Antibody recognition of UPF0145 protein C0V82_15700

The antibody Fv covered a patch of UPF0145 protein C0V82_15700 made up of the end of a helix, neighbouring strands and short stretches of loop. Acidic and basic side chains lay there among small nonpolar ones.

Target sequence: MILSTLENPAGYRVVRHVGLVQGSTVRSKHVGRDIMAGLKEIVGGELRGYTELLNEAREEATSRMRAAAEELGANAIISIRYGTANIGSGAAEVLAYGTAVEIVAEQAAS

Starting Fv: VH: QVQLVQSGAEVKKPGASVKVSCKAFGYTFTDDYIHWVRQAPGQGLEWVGWILPSRGYTNYAQKFQGRVTMTRDTSISTAYMELSRLRSDDTAVYYCARVNKDILGADIWGQGTMVTVSS VL: DIQMTQSPSSVSASVGDRVTIACRASESIEDTLNWYQQRPGKAPQLLIYATDILHSGVPSRFSGSGSGTDFTLTINSLQPEDFATYYCQQRNSVPYTFGGGTKLEIK

Here is the predicted structure of the unmutated complex.
Amino acid sequence: MILSTLENPAGYRVVRHVGLVQGSTVRSKHVGRDIMAGLKEIVGGELRGYTELLNEAREEATSRMRAAAEELGANAIISIRYGTANIGSGAAEVLAYGTAVEIVAEQAAS
Amino acid sequence: QVQLVQSGAEVKKPGASVKVSCKAFGYTFTDDYIHWVRQAPGQGLEWVGWILPSRGYTNYAQKFQGRVTMTRDTSISTAYMELSRLRSDDTAVYYCARVNKDILGADIWGQGTMVTVSS
Amino acid sequence: DIQMTQSPSSVSASVGDRVTIACRASESIEDTLNWYQQRPGKAPQLLIYATDILHSGVPSRFSGSGSGTDFTLTINSLQPEDFATYYCQQRNSVPYTFGGGTKLEIK
């Protein structure tokens, strides 16, 4: 599946717009605190525990969005955006959304 | 070589079930959709449904909903279509086809499996 | 379901002729039309995808055009290997319906 933040991925023609797709991950803010309590090392001024947590959250949200598009039979998602929201004092959401589409390569084999 | 090899011809009685296999060679089985298409003798092509091997997602023509089940075994690169409660108008050649993810066209077809339903 | 109407159902032509086959959708299918060729006793073969893009290895005498609901396949300068049945298929919505076919016969 091709993922793009662009409306028109280079080298492809959009042939059908399938619809909005989205995926979200909700994380407890306590998970971040537990990671910090276990963190023994800071490398290059980066808190690696938090970086890994955030990467996992984005990857999960993206994976759920991709699965939604695949269930609709799409081969791409365009205009992808990410968002975050607080859910009270105890949780946060990471959201991915975009337009599921069908695309074809512009260059046919000659 | 890229190819799809289907199981052999079947003769069934009305009310029985049939399960057709479709083994993929020469490409990554989980990259592309597998579509099933049938053709009654002397007739045109009729779309049955698709399966996405990587996730097991399926989509069936409403006409077959409740009678068809599409599955796969990714460890042997094989897709399956099972049609139950067979009747005489299910007599057809059943094709599997790879729909290439980059062109959205069935560029590789199995040889077809003749299913004959007779009383 | 989207109905795909092909015309003519059969055509008789000679080697070297130009043939045009029409395919009409009951509602807009955007550019989601594919063309297949089927020789007797063989599985179908992809000719054209996305309305007008030739599949790998398809001779340039084949061309596709159209959009929305009205589509055509054109074969310029027919060759002996072109005598077959031709099917259009829409991919706009499930079920991905085929046209009824056009049988192209040698005259």

All structures and effects described here came from computation, and none was measured by experiment. Numbering is sequential along each chain, and antibody residues are marked heavy or light. Each design was built on and compared with the parent, the best design up to that point.

The first design put glutamate in place of heavy Lys101 and asparagine in place of heavy Asp102, and its predicted affinity was lower. The original CDR-H3 residues had hydrogen bonded through their backbones to target Asn75 and Ala105, respectively. Such bonds can in principle survive a change of side chain, but the variant could not be placed reliably, so the cause remained unclear.

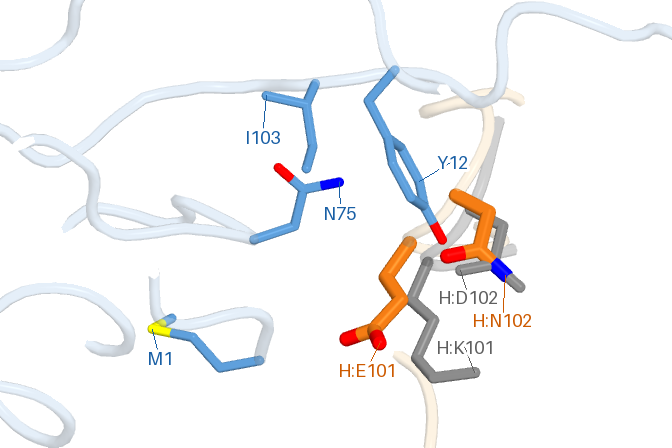
Glutamate and asparagine in place of heavy Lys101 and Asp102, overlaid on the parent's pose near target Asn75 and Ile103, with old side chains gray, new ones orange and target residues blue. The close-ups each come from a single predicted structure, whose polar contacts are dashed; only those that persist from model to model count as bonds in the text.

Phenylalanine in place of both heavy Tyr33 and heavy Tyr57 was disfavored by the calculation. Heavy Tyr33 had touched target Gly73 and hydrogen bonded to the backbone of Glu70, while heavy Tyr57 lay against Ala67, Glu70 and Glu71 of the target helix. Losing the hydroxyl groups may have mattered, although there was no dependable model to show how.

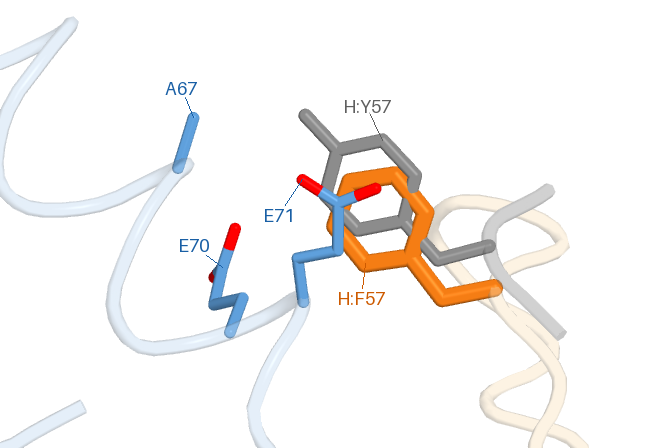
Phenylalanine in place of heavy Tyr57, beside target Ala67, Glu70 and Glu71.

With tyrosine in place of both heavy Leu52 and heavy Ile103, the modelled interface deteriorated. The leucine had rested on target Glu70, and the isoleucine had only grazed target Val104. The larger rings may have been hard to accommodate, but their placement was uncertain.

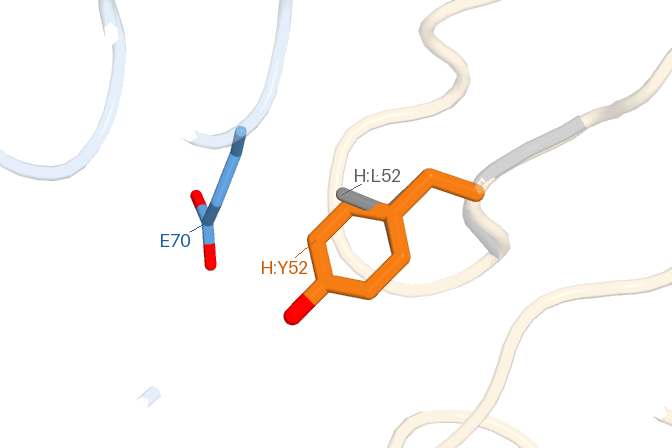
Tyrosine in place of heavy Leu52, overlaid on the parent's pose beside target Glu70.

Phenylalanine in place of heavy Leu104, together with lysine in place of light Asp31, left predicted affinity about the same. The phenylalanine kept the leucine's contacts with target Asn75 and Glu102 and exchanged Val104 for Ala74. The lysine gave up packing against target Val15 and brought a positive charge near target Arg13. Heavy Asp102 also lost its backbone bond to target Ala105. The starting Fv remained the parent.

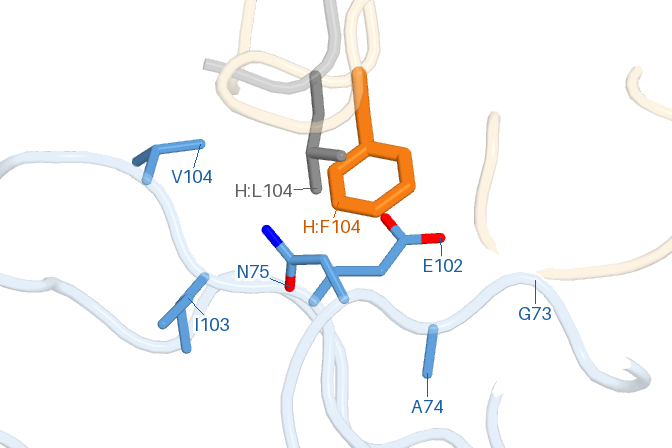
Phenylalanine in place of heavy Leu104, among target Ala74, Asn75, Glu102 and Val104.

The next design had glutamine in place of heavy Tyr33 and histidine in place of heavy Tyr57, and the calculation favored it. Neither new residue held a steady contact, and heavy Trp50, Leu52 and Arg55 lost packing around the target helix. However, light Glu30 gained hydrogen bonds to target His17, including its backbone, and light Asp31 formed a backbone-to-backbone bond with target Val15. Closer engagement of the strands appeared to outweigh the looser hold on the helix. This design became the parent.

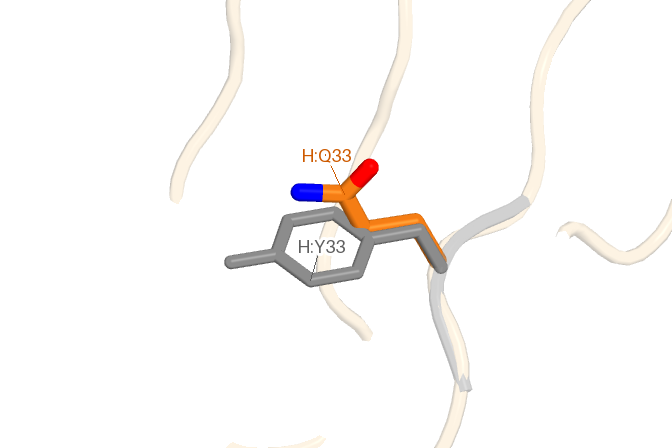
Glutamine in place of heavy Tyr33, with the old binder overlaid on the new pose and no target residue near enough to draw.

Restoring tyrosine in place of heavy Gln33 lowered predicted affinity. Neither residue touched the target consistently, so the contacts did not explain the difference. The single mutation did show that glutamine had contributed to the preceding gain.

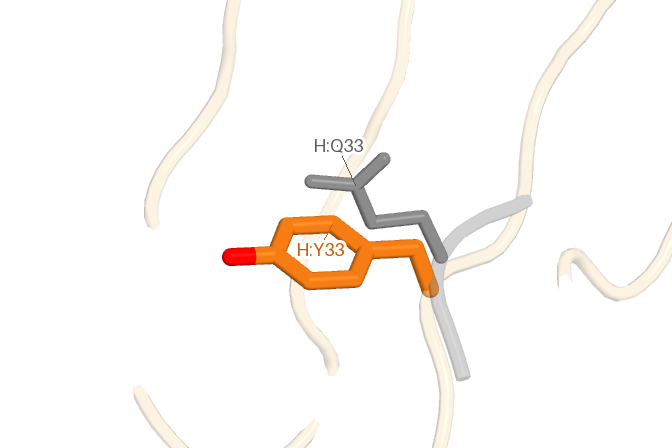
Tyrosine in place of heavy Gln33, with no target residue near enough to draw.

Arginine in place of light Glu30 and serine in place of light Asn92 were disfavored as a pair by the calculation. Both original residues had packed against target Arg16, and the glutamate had bonded to His17. The new arginine merely brushed target Val15, and the serine scarcely reached Arg16. Light Asp31 and Thr32 lost strand contacts too, and renewed heavy-chain packing around the helix evidently did not compensate.

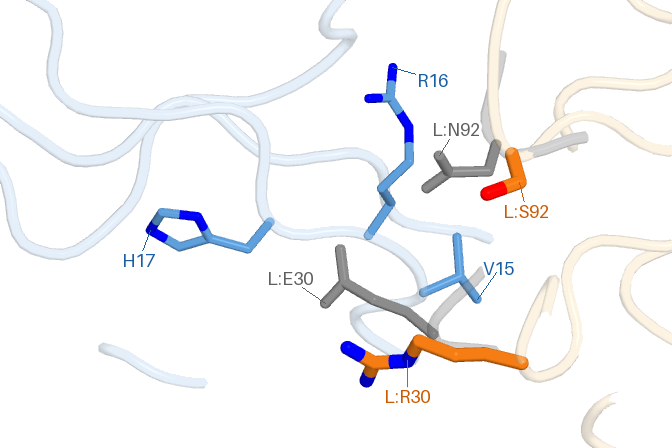
Arginine and serine in place of light Glu30 and Asn92, near target Val15, Arg16 and His17.

With asparagine in place of light Tyr49, predicted affinity was far lower. This framework tyrosine had covered target Val104 and hydrogen bonded to the backbone of Ala105. No reliable pose emerged, but a short amide would probably supply neither the ring's nonpolar surface nor its reach.

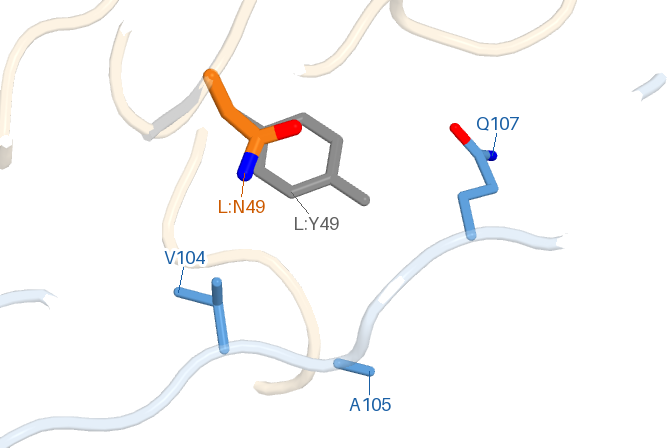
Asparagine in place of light Tyr49, overlaid on the parent's pose near target Val104, Ala105 and Gln107.

Tryptophan in place of light Asp52 made the modelled interface deteriorate sharply. The aspartate had formed a salt bridge with target Arg13, which a neutral indole cannot do. Lost charge, added bulk or both could have been responsible, as the variant's binding geometry was unresolved.

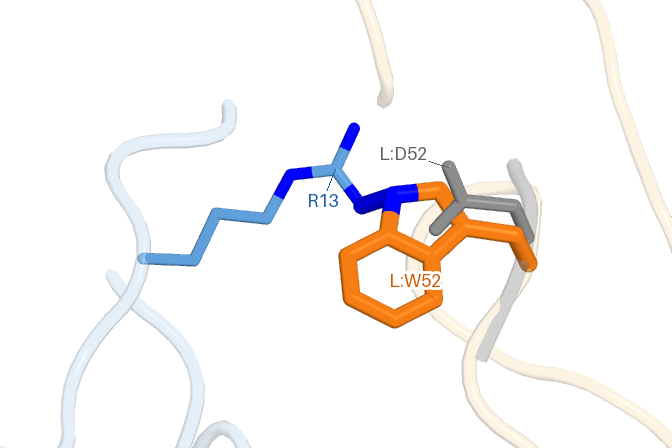
Tryptophan in place of light Asp52, beside target Arg13.

Predicted affinity was essentially unchanged by phenylalanine in place of heavy His57. The pose shifted, and where the histidine had made no lasting contact, the new ring met target Ala67, Glu70 and Glu71. Neighbouring heavy-chain packing returned, but light Glu30 lost its hold on target Arg16 and His17. Gains on the helix seemed to cancel losses on the strand, and the mutation was not kept.

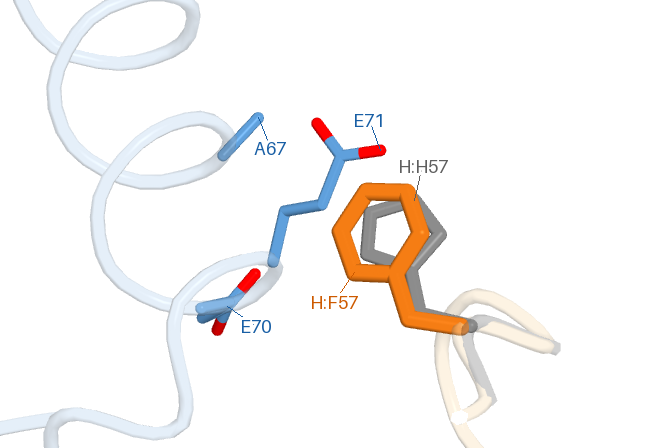
Phenylalanine in place of heavy His57 near target Ala67, Glu70 and Glu71, with the old binder overlaid on the new pose.

A design with phenylalanine in place of heavy Gln33 and aspartate in place of light His55 was strongly disfavored by the calculation. Neither original residue had a persistent target contact, and the variant gave no trustworthy pose, leaving the loss unexplained.

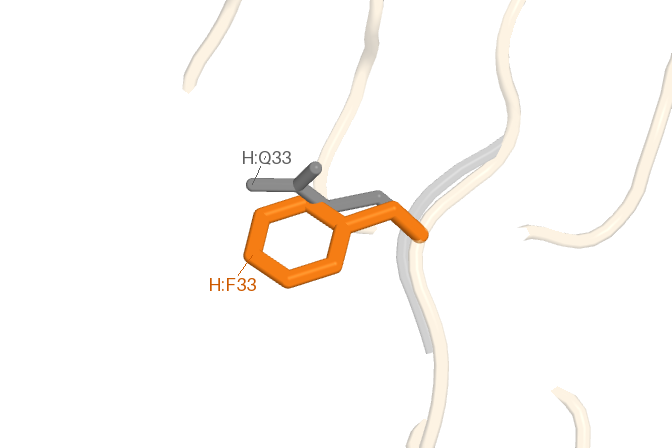
Phenylalanine in place of heavy Gln33, overlaid on the parent's pose with no target residue near enough to draw.

With methionine in place of heavy Leu104 and tyrosine in place of light Ile53, the modelled interface improved. The isoleucine had touched only target Arg13, whereas the tyrosine also reached Val104, Glu106 and Gln107. The methionine kept target Glu102 and traded Val104 for Asn75. As the pose shifted, heavy Gln33 bonded to the backbone of target Gly73 and heavy Trp50 and Leu52 regained their packing, although light Thr32 left target Val15 and light Tyr49 lost its bond to Ala105. The new ring's wider coverage was a plausible cause, but neither mutation was tested alone. Both passed into the new parent.

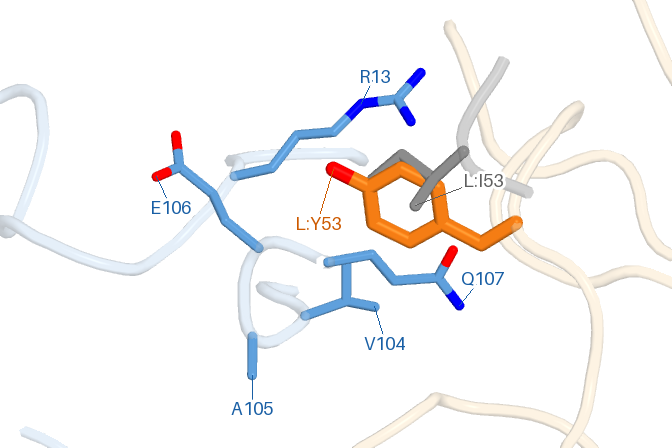
Tyrosine in place of light Ile53, among target Arg13, Val104, Glu106 and Gln107.

On this parent, tyrosine in place of heavy Gln33 gave lower predicted affinity. The glutamine's bond to the backbone of target Gly73 gave way to packing against that residue and bonds to the backbones of target Glu70 and Ala74. These apparently richer contacts did not account for the result.

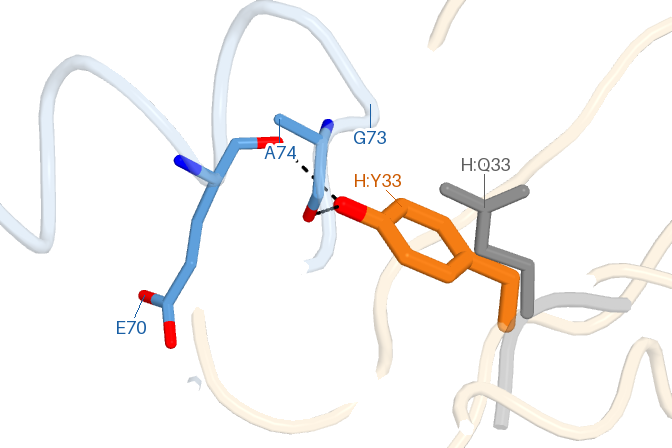
Tyrosine in place of heavy Gln33, near target Glu70, Gly73 and Ala74.

Methionine in place of light Asp31, combined with tyrosine in place of light Ala50, lowered predicted affinity greatly. The aspartate had made a salt bridge with target Arg13 and a backbone bond with Val15. The alanine had sat against target Val104 while its backbone bonded to Arg13. The variant could not be positioned with confidence, but a lost charge pair and crowding at the alanine site were both plausible.

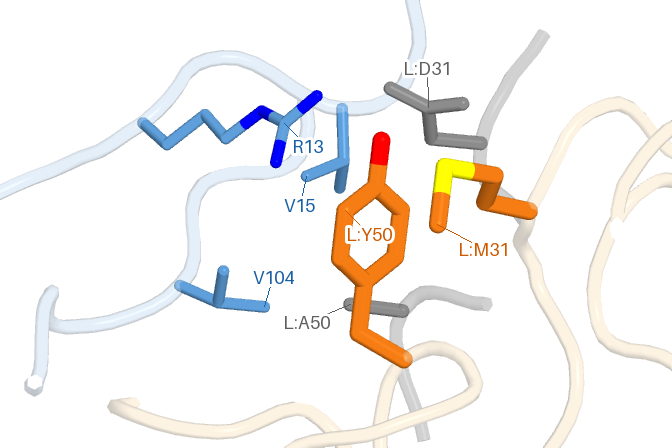
Methionine and tyrosine in place of light Asp31 and Ala50, near target Arg13, Val15 and Val104.

When threonine stood in place of heavy Gln33 and isoleucine in place of light Thr32, the modelled interface deteriorated markedly. The shorter heavy-chain residue might have failed to reach target Gly73, and the isoleucine might have fitted poorly where a smaller, polar residue had met target Arg16. No convincing pose was available to distinguish these possibilities.

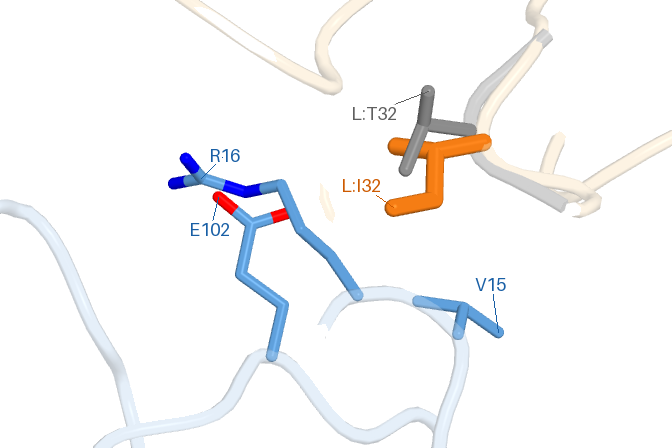
Isoleucine in place of light Thr32, overlaid on the parent's pose near target Val15, Arg16 and Glu102.

Arginine in place of heavy Lys101 and glutamate in place of light Asp31 made little difference to predicted affinity. Both mutations conserved charge. The arginine retained the backbone bond to target Asn75, and the glutamate retained the salt bridge with target Arg13 and the backbone bond with Val15, which probably explained the tolerance. The parent was kept.

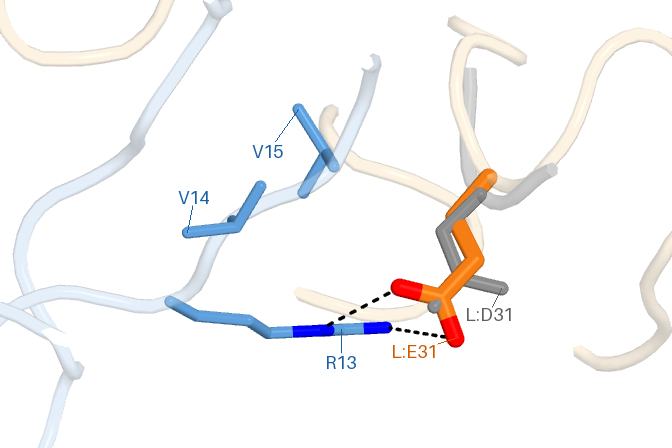
Glutamate in place of light Asp31, beside target Arg13, Val14 and Val15.

Tyrosine in place of heavy Ile103 with tryptophan in place of light Thr32 was heavily disfavored by the calculation. The isoleucine had hardly met target Val104, while the threonine lay against Arg16. Both mutations added bulk, as had the earlier ones at these positions. This suggested limited room, although the pose was uncertain and neither position was varied alone.

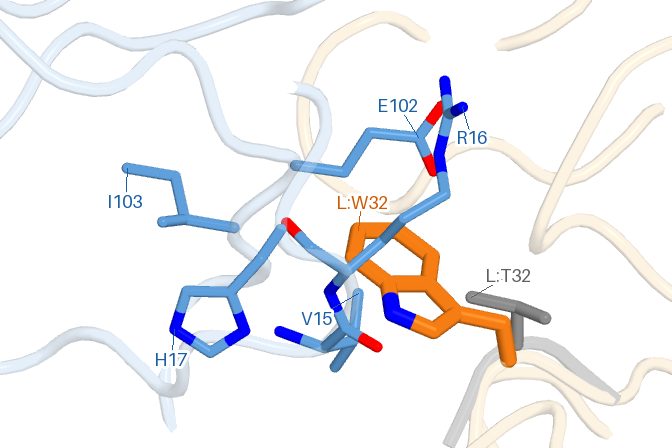
Tryptophan in place of light Thr32, overlaid on the parent's pose near target Val15, Arg16, His17 and Glu102.

Phenylalanine in place of heavy His57, now in the parent carrying heavy Met104 and light Tyr53, gave higher predicted affinity. The histidine had touched target Glu70 and Glu71, and the less polar ring added Ala67, whose methyl group suits a hydrophobic partner. This time light Glu30 kept its bonds to target His17, which may explain why a previously neutral mutation helped. It was retained.

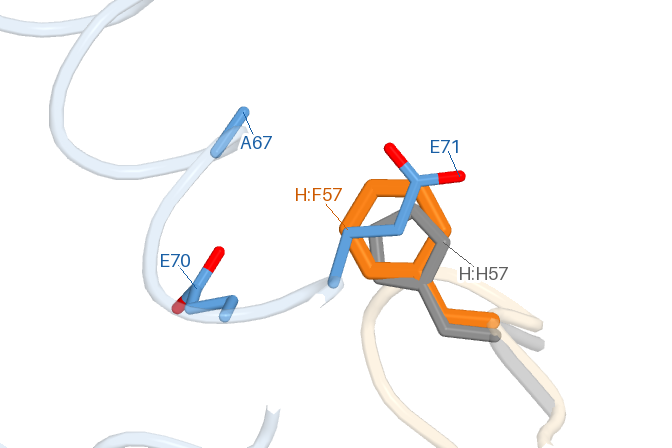
Phenylalanine in place of heavy His57, beside target Ala67, Glu70 and Glu71.

That design was the best of the series, with a confidently modelled interface and far higher predicted affinity than the starting Fv. It differed from the start by heavy Gln33, Phe57 and Met104 and light Tyr53.

Final Fv: VH: QVQLVQSGAEVKKPGASVKVSCKAFGYTFTDDQIHWVRQAPGQGLEWVGWILPSRGFTNYAQKFQGRVTMTRDTSISTAYMELSRLRSDDTAVYYCARVNKDIMGADIWGQGTMVTVSS VL: DIQMTQSPSSVSASVGDRVTIACRASESIEDTLNWYQQRPGKAPQLLIYATDYLHSGVPSRFSGSGSGTDFTLTINSLQPEDFATYYCQQRNSVPYTFGGGTKLEIK

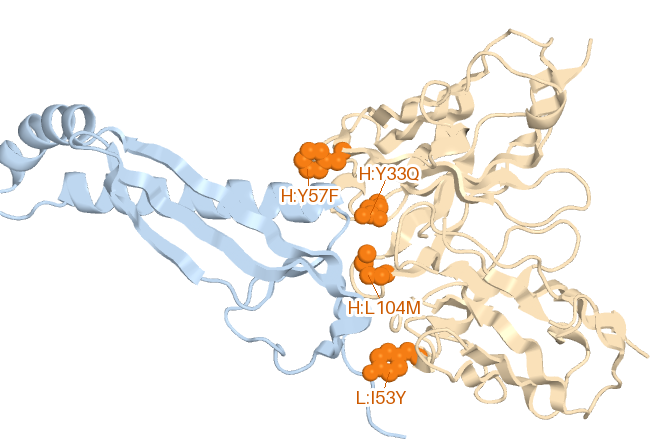
The whole final complex, with the target pale blue, the binder pale orange and side chains that differ from the start as orange spheres.

The predictions favored a light chain that matched the target's strands in charge and hydrogen bonding. Acidic residues at light positions 31 and 52 paired with target Arg13, with aspartate or glutamate serving at 31. Light Glu30 bonded to target His17, and light Arg91 paired with target Glu102. Tyrosines at light 49 and 53, together with the small light Ala50, covered target Val104.

On the heavy chain, the predictions favored phenylalanine at 57 against the target helix, provided the strand contacts survived, alongside packing by heavy Trp50 and Leu52 and a salt bridge from heavy Arg55 to target Glu70. Methionine at heavy 104 fitted against target Asn75 and Glu102, although its separate contribution was unknown. Glutamine was preferred to tyrosine at heavy 33, despite having no steady contact in the final model.

The clearest changes to avoid were shortening light Tyr49 to a small polar residue and exchanging light Asp52 for a bulky neutral one. On the weaker evidence of paired mutations, the calculation also disfavored reversing the charge at light 30 or heavy 101 and enlarging the side chains at light 32, light 50, heavy 52 or heavy 103.